# Refining a helical minibinder against ribosomal protein bS20

The target was bS20, a protein of the bacterial small ribosomal subunit. The site ran mainly along its N-terminal helix, which is rich in arginine and lysine.

Target sequence: MANIKSAIKRARQNTKRNALKSSQRATTRTAVKAVLNAVEENNKDSAKEALAKAEKTLDSMAGKKVITKNKASRTKSRLSKKVKALT

Starting binder, 86 residues: SEDERIVRKVLEQFSILVKKMDDENEEKAVKKIKRIFRKLSNKERESVLLELIGEQEKLLKGEDPDEFDRFSILLEALIEVYEASQ

Here is the predicted structure of the unmutated complex.
Amino acid sequence: MANIKSAIKRARQNTKRNALKSSQRATTRTAVKAVLNAVEENNKDSAKEALAKAEKTLDSMAGKKVITKNKASRTKSRLSKKVKALT
Amino acid sequence: SEDERIVRKVLEQFSILVKKMDDENEEKAVKKIKRIFRKLSNKERESVLLELIGEQEKLLKGEDPDEFDRFSILLEALIEVYEASQ
């Protein structure tokens, strides 16, 4: 009945169906990656700017219940510590 | 059987990575599960994928969309490894 090729097709369809629910989470992931990239490049000004933007995005998504308040708080704390270490 | 045990162990590692995964460690989690998956035979890879896709369908019906996203990210990474080897 099910074979691997048809199962893979179903998996991709399942992911696609959920994409509208996931788009806001993808925005959050992009904002976090921007902070991590700036920290990795040791660019203080970029990291501070990216952190401010990421904090706003995380707070907005927690308010919309796209992520939990605890996840937003933990992520902000970790990012802040990393940016602080640059200074 | 030995094959079932190996598949079970990989599924357990996959589940652990999904639970621990976040935006900061996503690339590390993807690399780790790909490394584990590459060590499997083609038959074992197919068994793992069939089980994971079944679990993805259950998560689609669940109430935790973040878990579904994390699961789907790791699952797609393994599908890409599988297809590259065909």
């Amino acid at each position: 009945m099910a074979n691997i090729k048809s199962a893979i097709k179903r998996a991709r369809q399942n992911t696609k169906r959920n994409a509208l629910k996931s788009s806001q989470r993808a925005t959050t992931r992009t904002a976090v990656k921007a902070v991590l990239n700036a920290v990795e490049e040791n660019n203080k000004d970029s990291a501070k700017e990216a952190l401010a933007k990421a904090e706003k995005t995380l707070d907005s998504m927690a308010g919309k219940k796209v992520i939990t308040k605890n996840k937003a708080s933990r992520t902000k704390s970790r990012l802040s510590k990393k940016v602080k270490a640059l200074t | 059987s030995e094959d079932e045990r190996i598949v079970r162990k990989v599924l357990e590692q996959f589940s652990i990575l999904v639970k621990k995964m976040d935006d900061e460690n996503e690339e590390k989690a993807v690399k780790k599960i790909k490394r584990i998956f590459r060590k499997l035979s083609n038959k074992e890879r197919e068994s793992v994928l069939l089980e994971l896709i079944g679990e993805q369908e259950k998560l689609l019906k669940g109430e935790d969309p973040d878990e579904f996203d994390r699961f789907s990210i790791l699952l797609e990474a393994l599908i890409e490894v599988y297809e590259a080897s065909q």

The binder laid its third and fourth helices along this site, with a nearby loop adding contacts. Every structure and outcome here was computed, not measured. Each round modified the working design, the best so far, and was judged against it.

## Round 1: P65K

Binder P65, at the start of helix 4, rested against target R25. The predicted result of P65K was essentially no change. The lysine only grazed target N18 and R25, apparently offering little over proline, and was not kept.

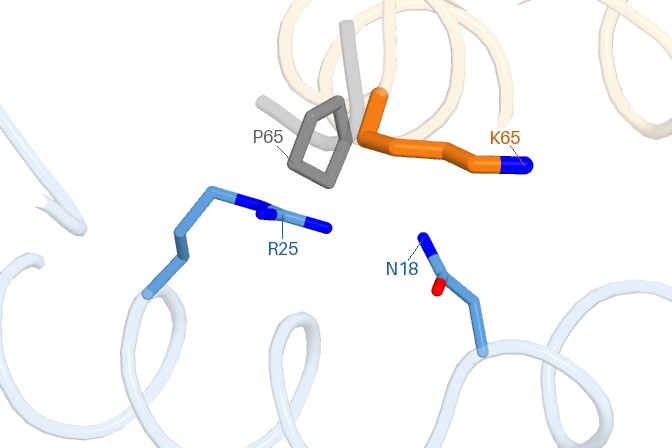
P65K near target N18 and R25, with the old side chain gray, the new one orange and target residues blue. Here and below, any dashes link polar atoms that lie close in one sampled model; the text follows the consensus of the predictions, so the two can differ.

## Round 2: I53W, E57Q, P65W and D69H

Binder I53 lay against target A7, I8 and A11, E57 paired with R10, and P65 touched R25. Binder D69 hydrogen-bonded to target N18 and S22 and formed salt bridges with R25 and R29.

The model said the replacements left the interface about as strong, and none was kept. The salt bridges from 57 and 69 disappeared, while W53 covered target A7, R10 and A11, and W65 spread across N18, K21, S22, R25 and V66. Broader packing may have offset the lost charge pairs.

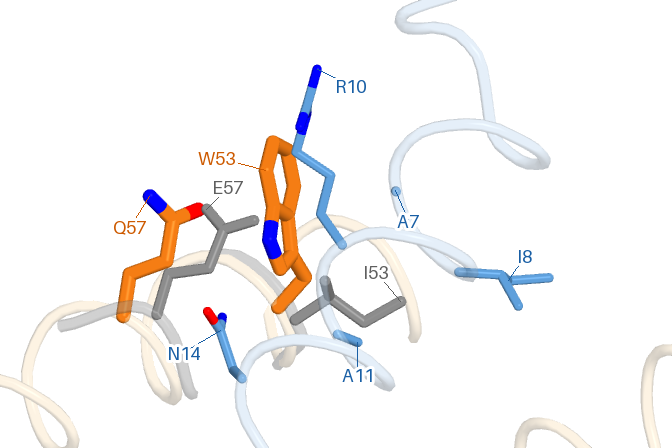
I53W and E57Q beside target A7, I8, R10, A11 and N14.

## Round 3: E44R

Binder E44, in helix 3, had no stable contact with the target. Changing it to arginine scarcely altered predicted affinity. R44 also stayed clear, which probably explains why the charge reversal mattered so little, and it was set aside.

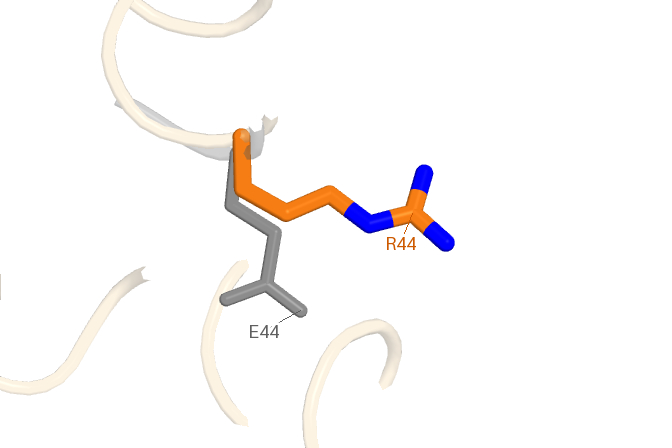
E44R, with the old binder overlaid on the new pose and no target residue nearby.

## Round 4: E63D

Binder E63 sat in the loop before helix 4, off the interface. E63D came out level with the working design in the prediction. The shorter acid made no lasting contact either and was not adopted.

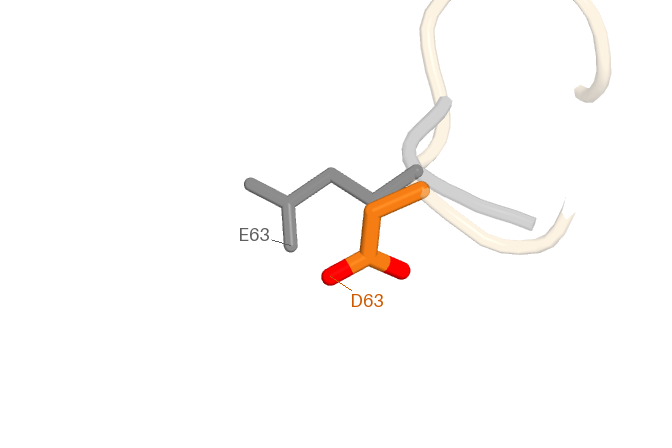
E63D, with no target residue close enough to draw.

## Round 5: E63D and P65K

This round combined replacements at the binder's noncontacting E63 and at P65, which touched target R25. The modelled interface held about steady. D63 remained free and K65 brushed target N18 and R25, as each had separately, so the starting design stood.

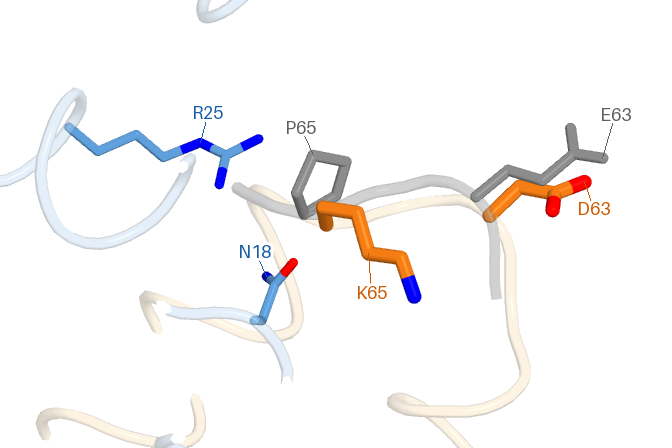
P65K and E63D, with target N18 and R25.

## Round 6: E26A

Binder E26, in helix 2, lightly touched target R29 and K33. Alanine there left predicted affinity about the same and was not retained. It had no steady contact, suggesting that the glutamate had contributed little.

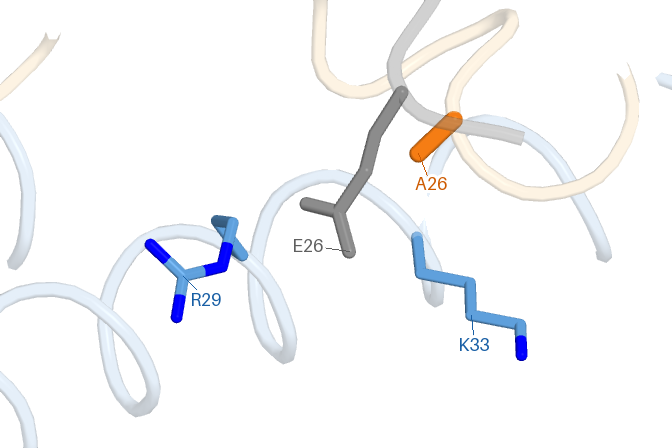
E26A near target R29 and K33.

## Round 7: S15A, P65K, F68Y and E83Q

Binder S15, in helix 1, was off the interface. In helix 4, P65 touched target R25, F68 lay against N14, T15 and N18, and E83 formed a salt bridge with R12.

The combination was a predicted improvement and became the working design. A15 stayed clear, K65 rested on target R25, Y68 on N18, and Q83 touched I8 and hydrogen-bonded to R12. Binder D66 gained a salt bridge to target R29, although Q56 lost its hold on A11 and N14. Tyrosine and glutamine plausibly suited this polar surface, but no single replacement could be credited.

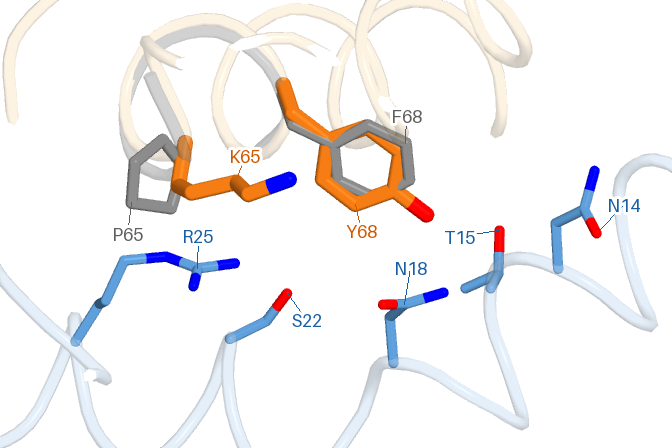
F68Y and P65K, with the old binder overlaid, beside target N14, T15, N18, S22 and R25.

## Round 8: I79Q

Binder I79, in helix 4, packed against target I8. The model said I79Q weakened the interface, so isoleucine stayed. The glutamine only skimmed target A11 and R12, and binder E76 lost its salt bridge to R12. A polar amide was probably a poor partner for I8, and losing that packing may have unsettled the neighboring charge pair.

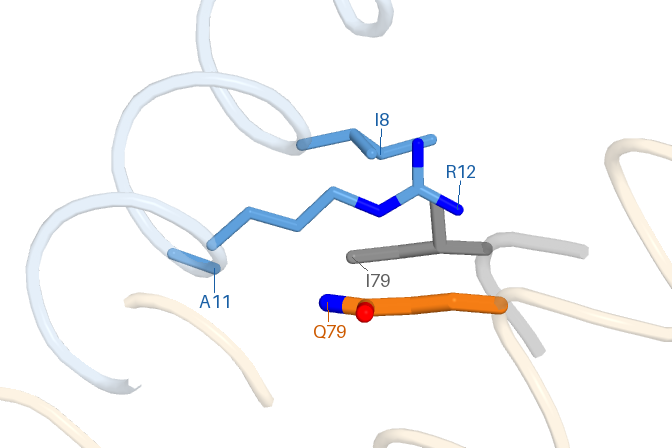
I79Q beside target I8, A11 and R12.

## Round 9: G54P

Binder G54, in helix 3, made no steady target contact. Proline there increased predicted affinity and was carried forward.

P54 stayed off the target too. Elsewhere, binder Y68 gained a hydrogen bond to the backbone of target N14 and I79 packed on R12, while L60 left N14 and D66 lost its salt bridge to target K71. Proline tends to bend a helix, so it may have reseated these side chains indirectly.

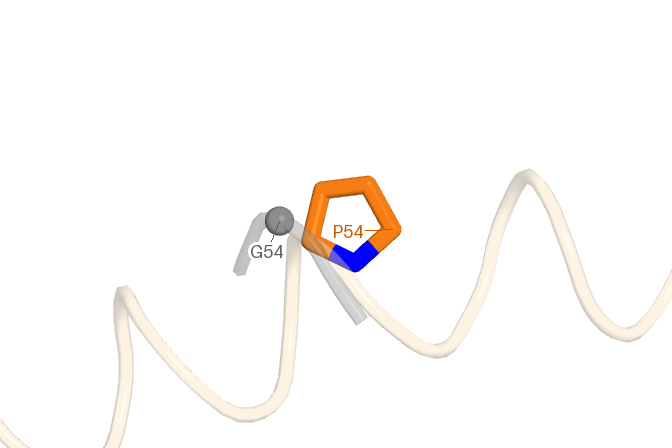
G54P, with no target residue within drawing range.

## Round 10: E44R and Y68F

Binder E44 was away from the target, while Y68 bonded to the backbone of target N14 and packed on N18. The pair was a predicted regression and was dropped.

R44 remained free, and F68 lay on target T15 without the hydrogen bond. Binder I53 and I79 lost some packing, though contacts returned at Q56, L60 and D66. Since E44R alone had been neutral in the starting design, the missing tyrosine hydroxyl was the likelier cause.

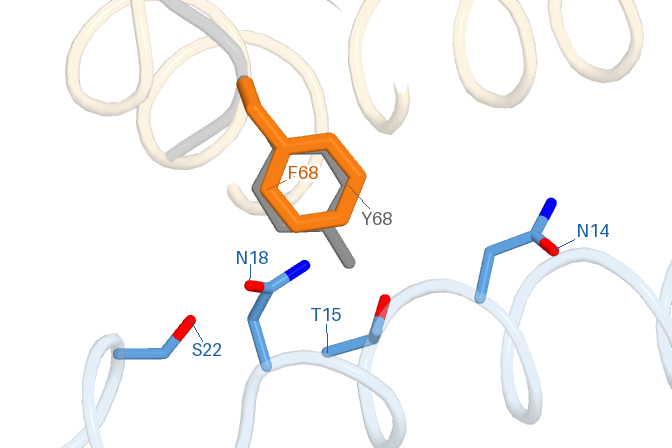
Y68F, with the old binder overlaid, near target N14, T15, N18 and S22.

## Round 11: E76Y and E80W

In binder helix 4, E76 formed a salt bridge with target R12 and a hydrogen bond with T15, while E80 grazed R12. The modelled interface became far weaker, and both replacements were rejected.

Y76 packed and hydrogen-bonded along target A11, R12 and T15, but W80 found no steady partner. Binder Q56, K65 and D66 also lost contacts. Removing both acids beside the arginine probably cost more than the aromatic packing returned.

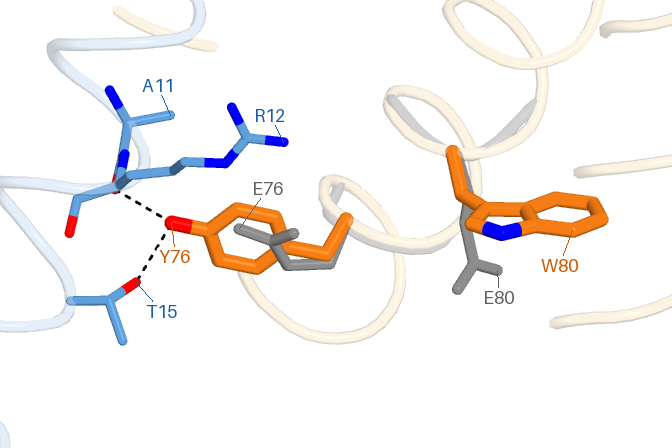
E76Y and E80W, with the old binder overlaid, beside target A11, R12 and T15.

## Round 12: L50E, Q56R and D66W

Binder L50 packed on target I4, Q56 hydrogen-bonded to T15, and D66 paired with R29. These changes decreased predicted affinity and were discarded.

E50 hardly reached target I4. R56 kept the T15 bond and added A11 and N14, while W66 lay across R25, T28, R29 and I67. Salt bridges were lost from binder positions 66 and 57. Poorer nonpolar packing and less favorable charge could both have contributed.

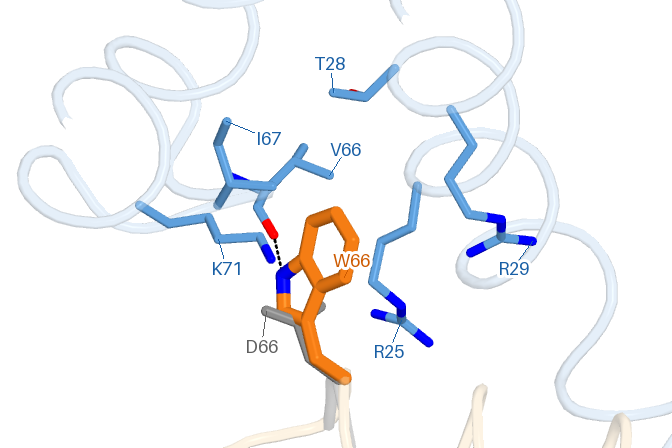
D66W, with the old binder overlaid, among target R25, T28, R29, V66, I67 and K71.

## Round 13: L50R, Y68F, D69L and E80K

Binder L50 touched target I4, Y68 held N14 and N18, D69 engaged S22, R25 and R29, and E80 brushed R12. The predicted result was a large regression, and nothing was kept.

The model could not place this binder reliably, so there were no contacts to interpret. Removing acids and adding bases opposite a positively charged helix was a plausible cause.

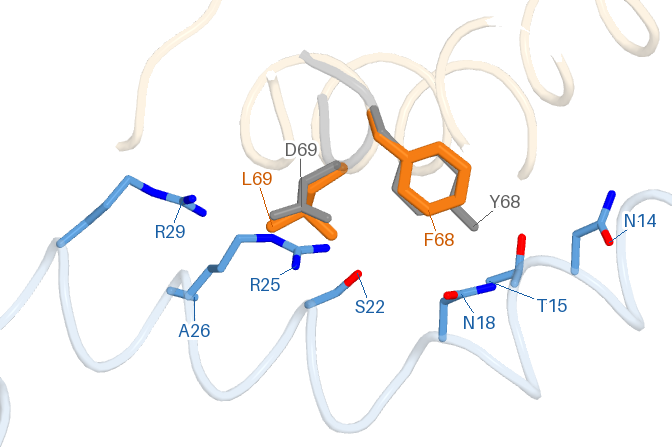
Y68F and D69L laid onto the earlier pose, near target N14, N18, S22, R25 and R29.

## Round 14: K58I and F71H

Neither binder K58, in helix 3, nor F71, in helix 4, had a stable target contact. The model said the pair strengthened the interface, and both entered the working design. The new side chains also stayed off the target, so contacts did not explain the gain.

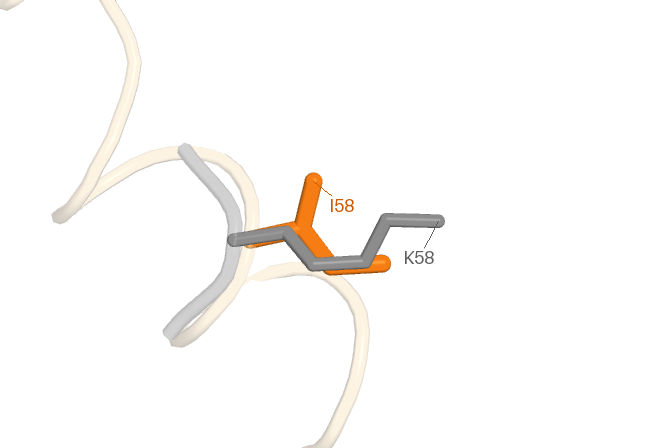
K58I, with no target residue nearby.

## Round 15: E26A, K31R and E63D

Binder E26 and K31, in helix 2, and the loop residue E63 were all off the interface at this stage. Together the replacements raised predicted affinity and were kept.

None touched the target steadily, and binder E57 lost some packing on target R10, leaving the gain unexplained. E26A and E63D had each been neutral earlier, but in a different background, so the credit could not simply go to K31R.

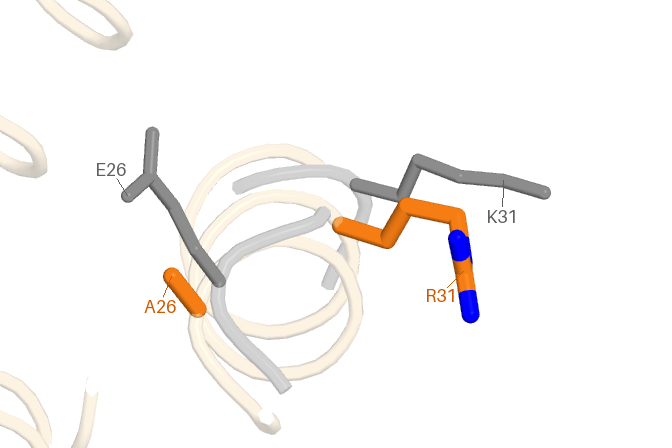
E26A and K31R, with no target residue close by.

## Round 16: K28A and E55L

Binder K28, in helix 2, and E55, in helix 3, had no lasting target contacts. The prediction showed no real change from the working design. Alanine and leucine likewise found no partner and were not adopted.

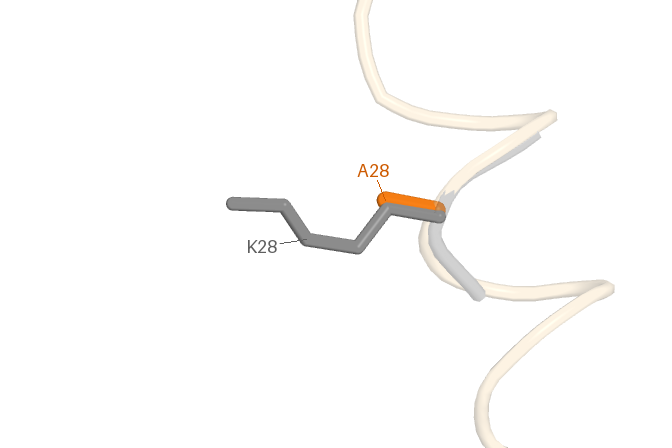
K28A, with no target residue near enough to show.

## Round 17: D22N, E44R and R45K

The binder's loop residue D22 and helix 3 residues E44 and R45 were not steadily touching the target. The modelled interface weakened, and the replacements were dropped.

The new residues made no contacts themselves. Binder D23, L60 and E76 lost interactions, while Q56 and E57 gained hydrogen bonds. Reduced negative charge may have mattered, although E44R alone had been tolerated earlier.

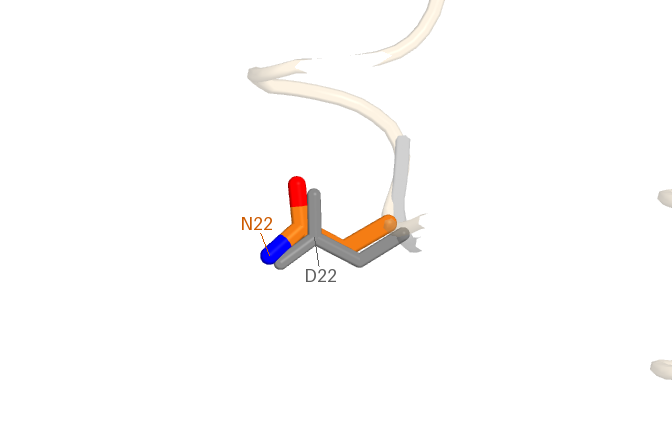
D22N, with no target residue in range.

## Round 18: Q56N, E76Y and E80H

Binder Q56 touched target A11 and hydrogen-bonded to N14 and T15, E76 held R12 and T15, and E80 grazed R12. The changes lowered predicted affinity and were not kept.

None of the new side chains engaged the target, and binder Y68 lost N14 and N18. Asparagine was perhaps too short, and, as in round 11, target R12 had lost its acidic partners.

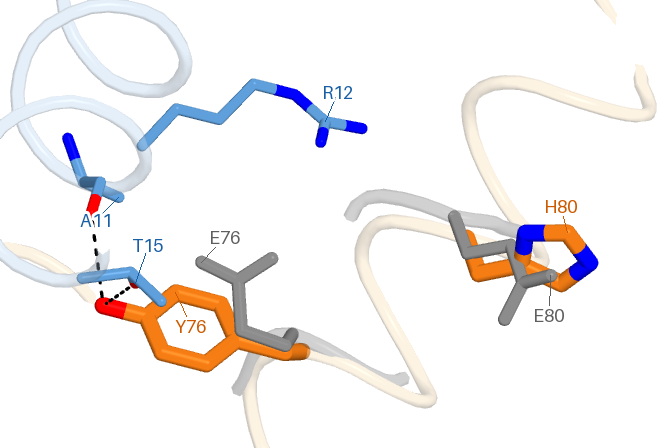
E76Y and E80H beside target A11, R12 and T15.

## Round 19: E57R, D69E and E76M

Binder E57 paired with target R10, D69 with R25 and R29, and E76 with R12. The combination was a large predicted regression and was rejected.

No trustworthy pose emerged. D69E preserved its charge, but E57R put a positive residue where R10 had been paired, and E76M removed the partner of R12. Those were the likelier causes, though neither was isolated.

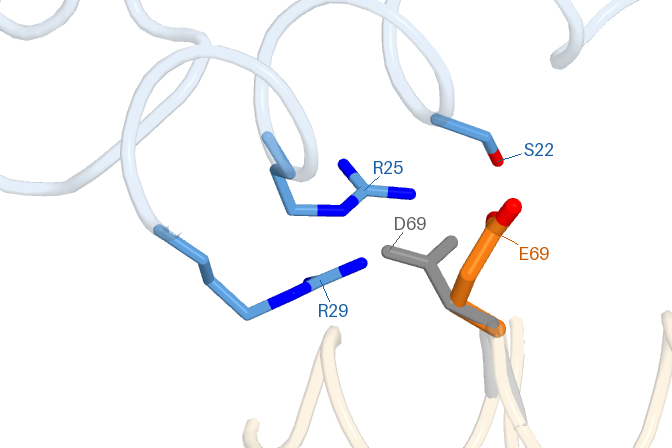
D69E laid onto the earlier pose, beside target S22, R25 and R29.

## The best design

The best design came from round 15. It carried S15A, E26A, K31R, G54P, K58I, E63D, P65K, F68Y, F71H and E83Q, and was predicted to bind far better than the start, with a confidently modelled interface.

Final sequence: SEDERIVRKVLEQFAILVKKMDDENAEKAVRKIKRIFRKLSNKERESVLLELIPEQEILLKGDDKDEYDRHSILLEALIEVYQASQ

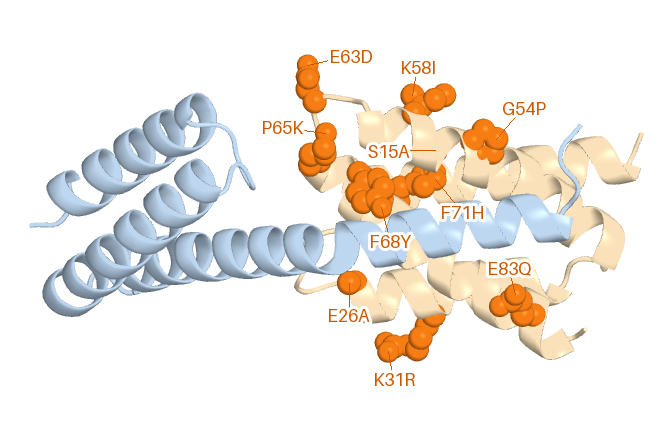
The final complex, with the target pale blue, the binder pale orange and side chains that differ from the start as orange spheres.

## What bS20 wants from a binder

The predictions favored nonpolar side chains over target I4, A7, I8 and A11, supplied by binder L49, L50, I53, I79 and Y82. Along the polar middle, they favored side chains able to hydrogen-bond: binder Q56 to target N14 and T15, and Y68 to the N14 backbone.

Acids met the target's basic residues: binder E57 at R10, E76 at R12, D69 at R25 and R29, D66 at R29 and K71, D23 at R29, and E24 at K33. Not every acid was essential, since Q83 served at R12 and round 2 lost those at 57 and 69, alongside added tryptophans, without a net penalty.

The predictions argued against a polar residue at binder position 79, and against combinations that removed the acid at 76, the hydroxyl at 68 or the leucine at 50. New positive charge facing the helix also accompanied losses. Positions outside the interface deserved attention too, as G54P improved predicted binding without any steady target contact of its own.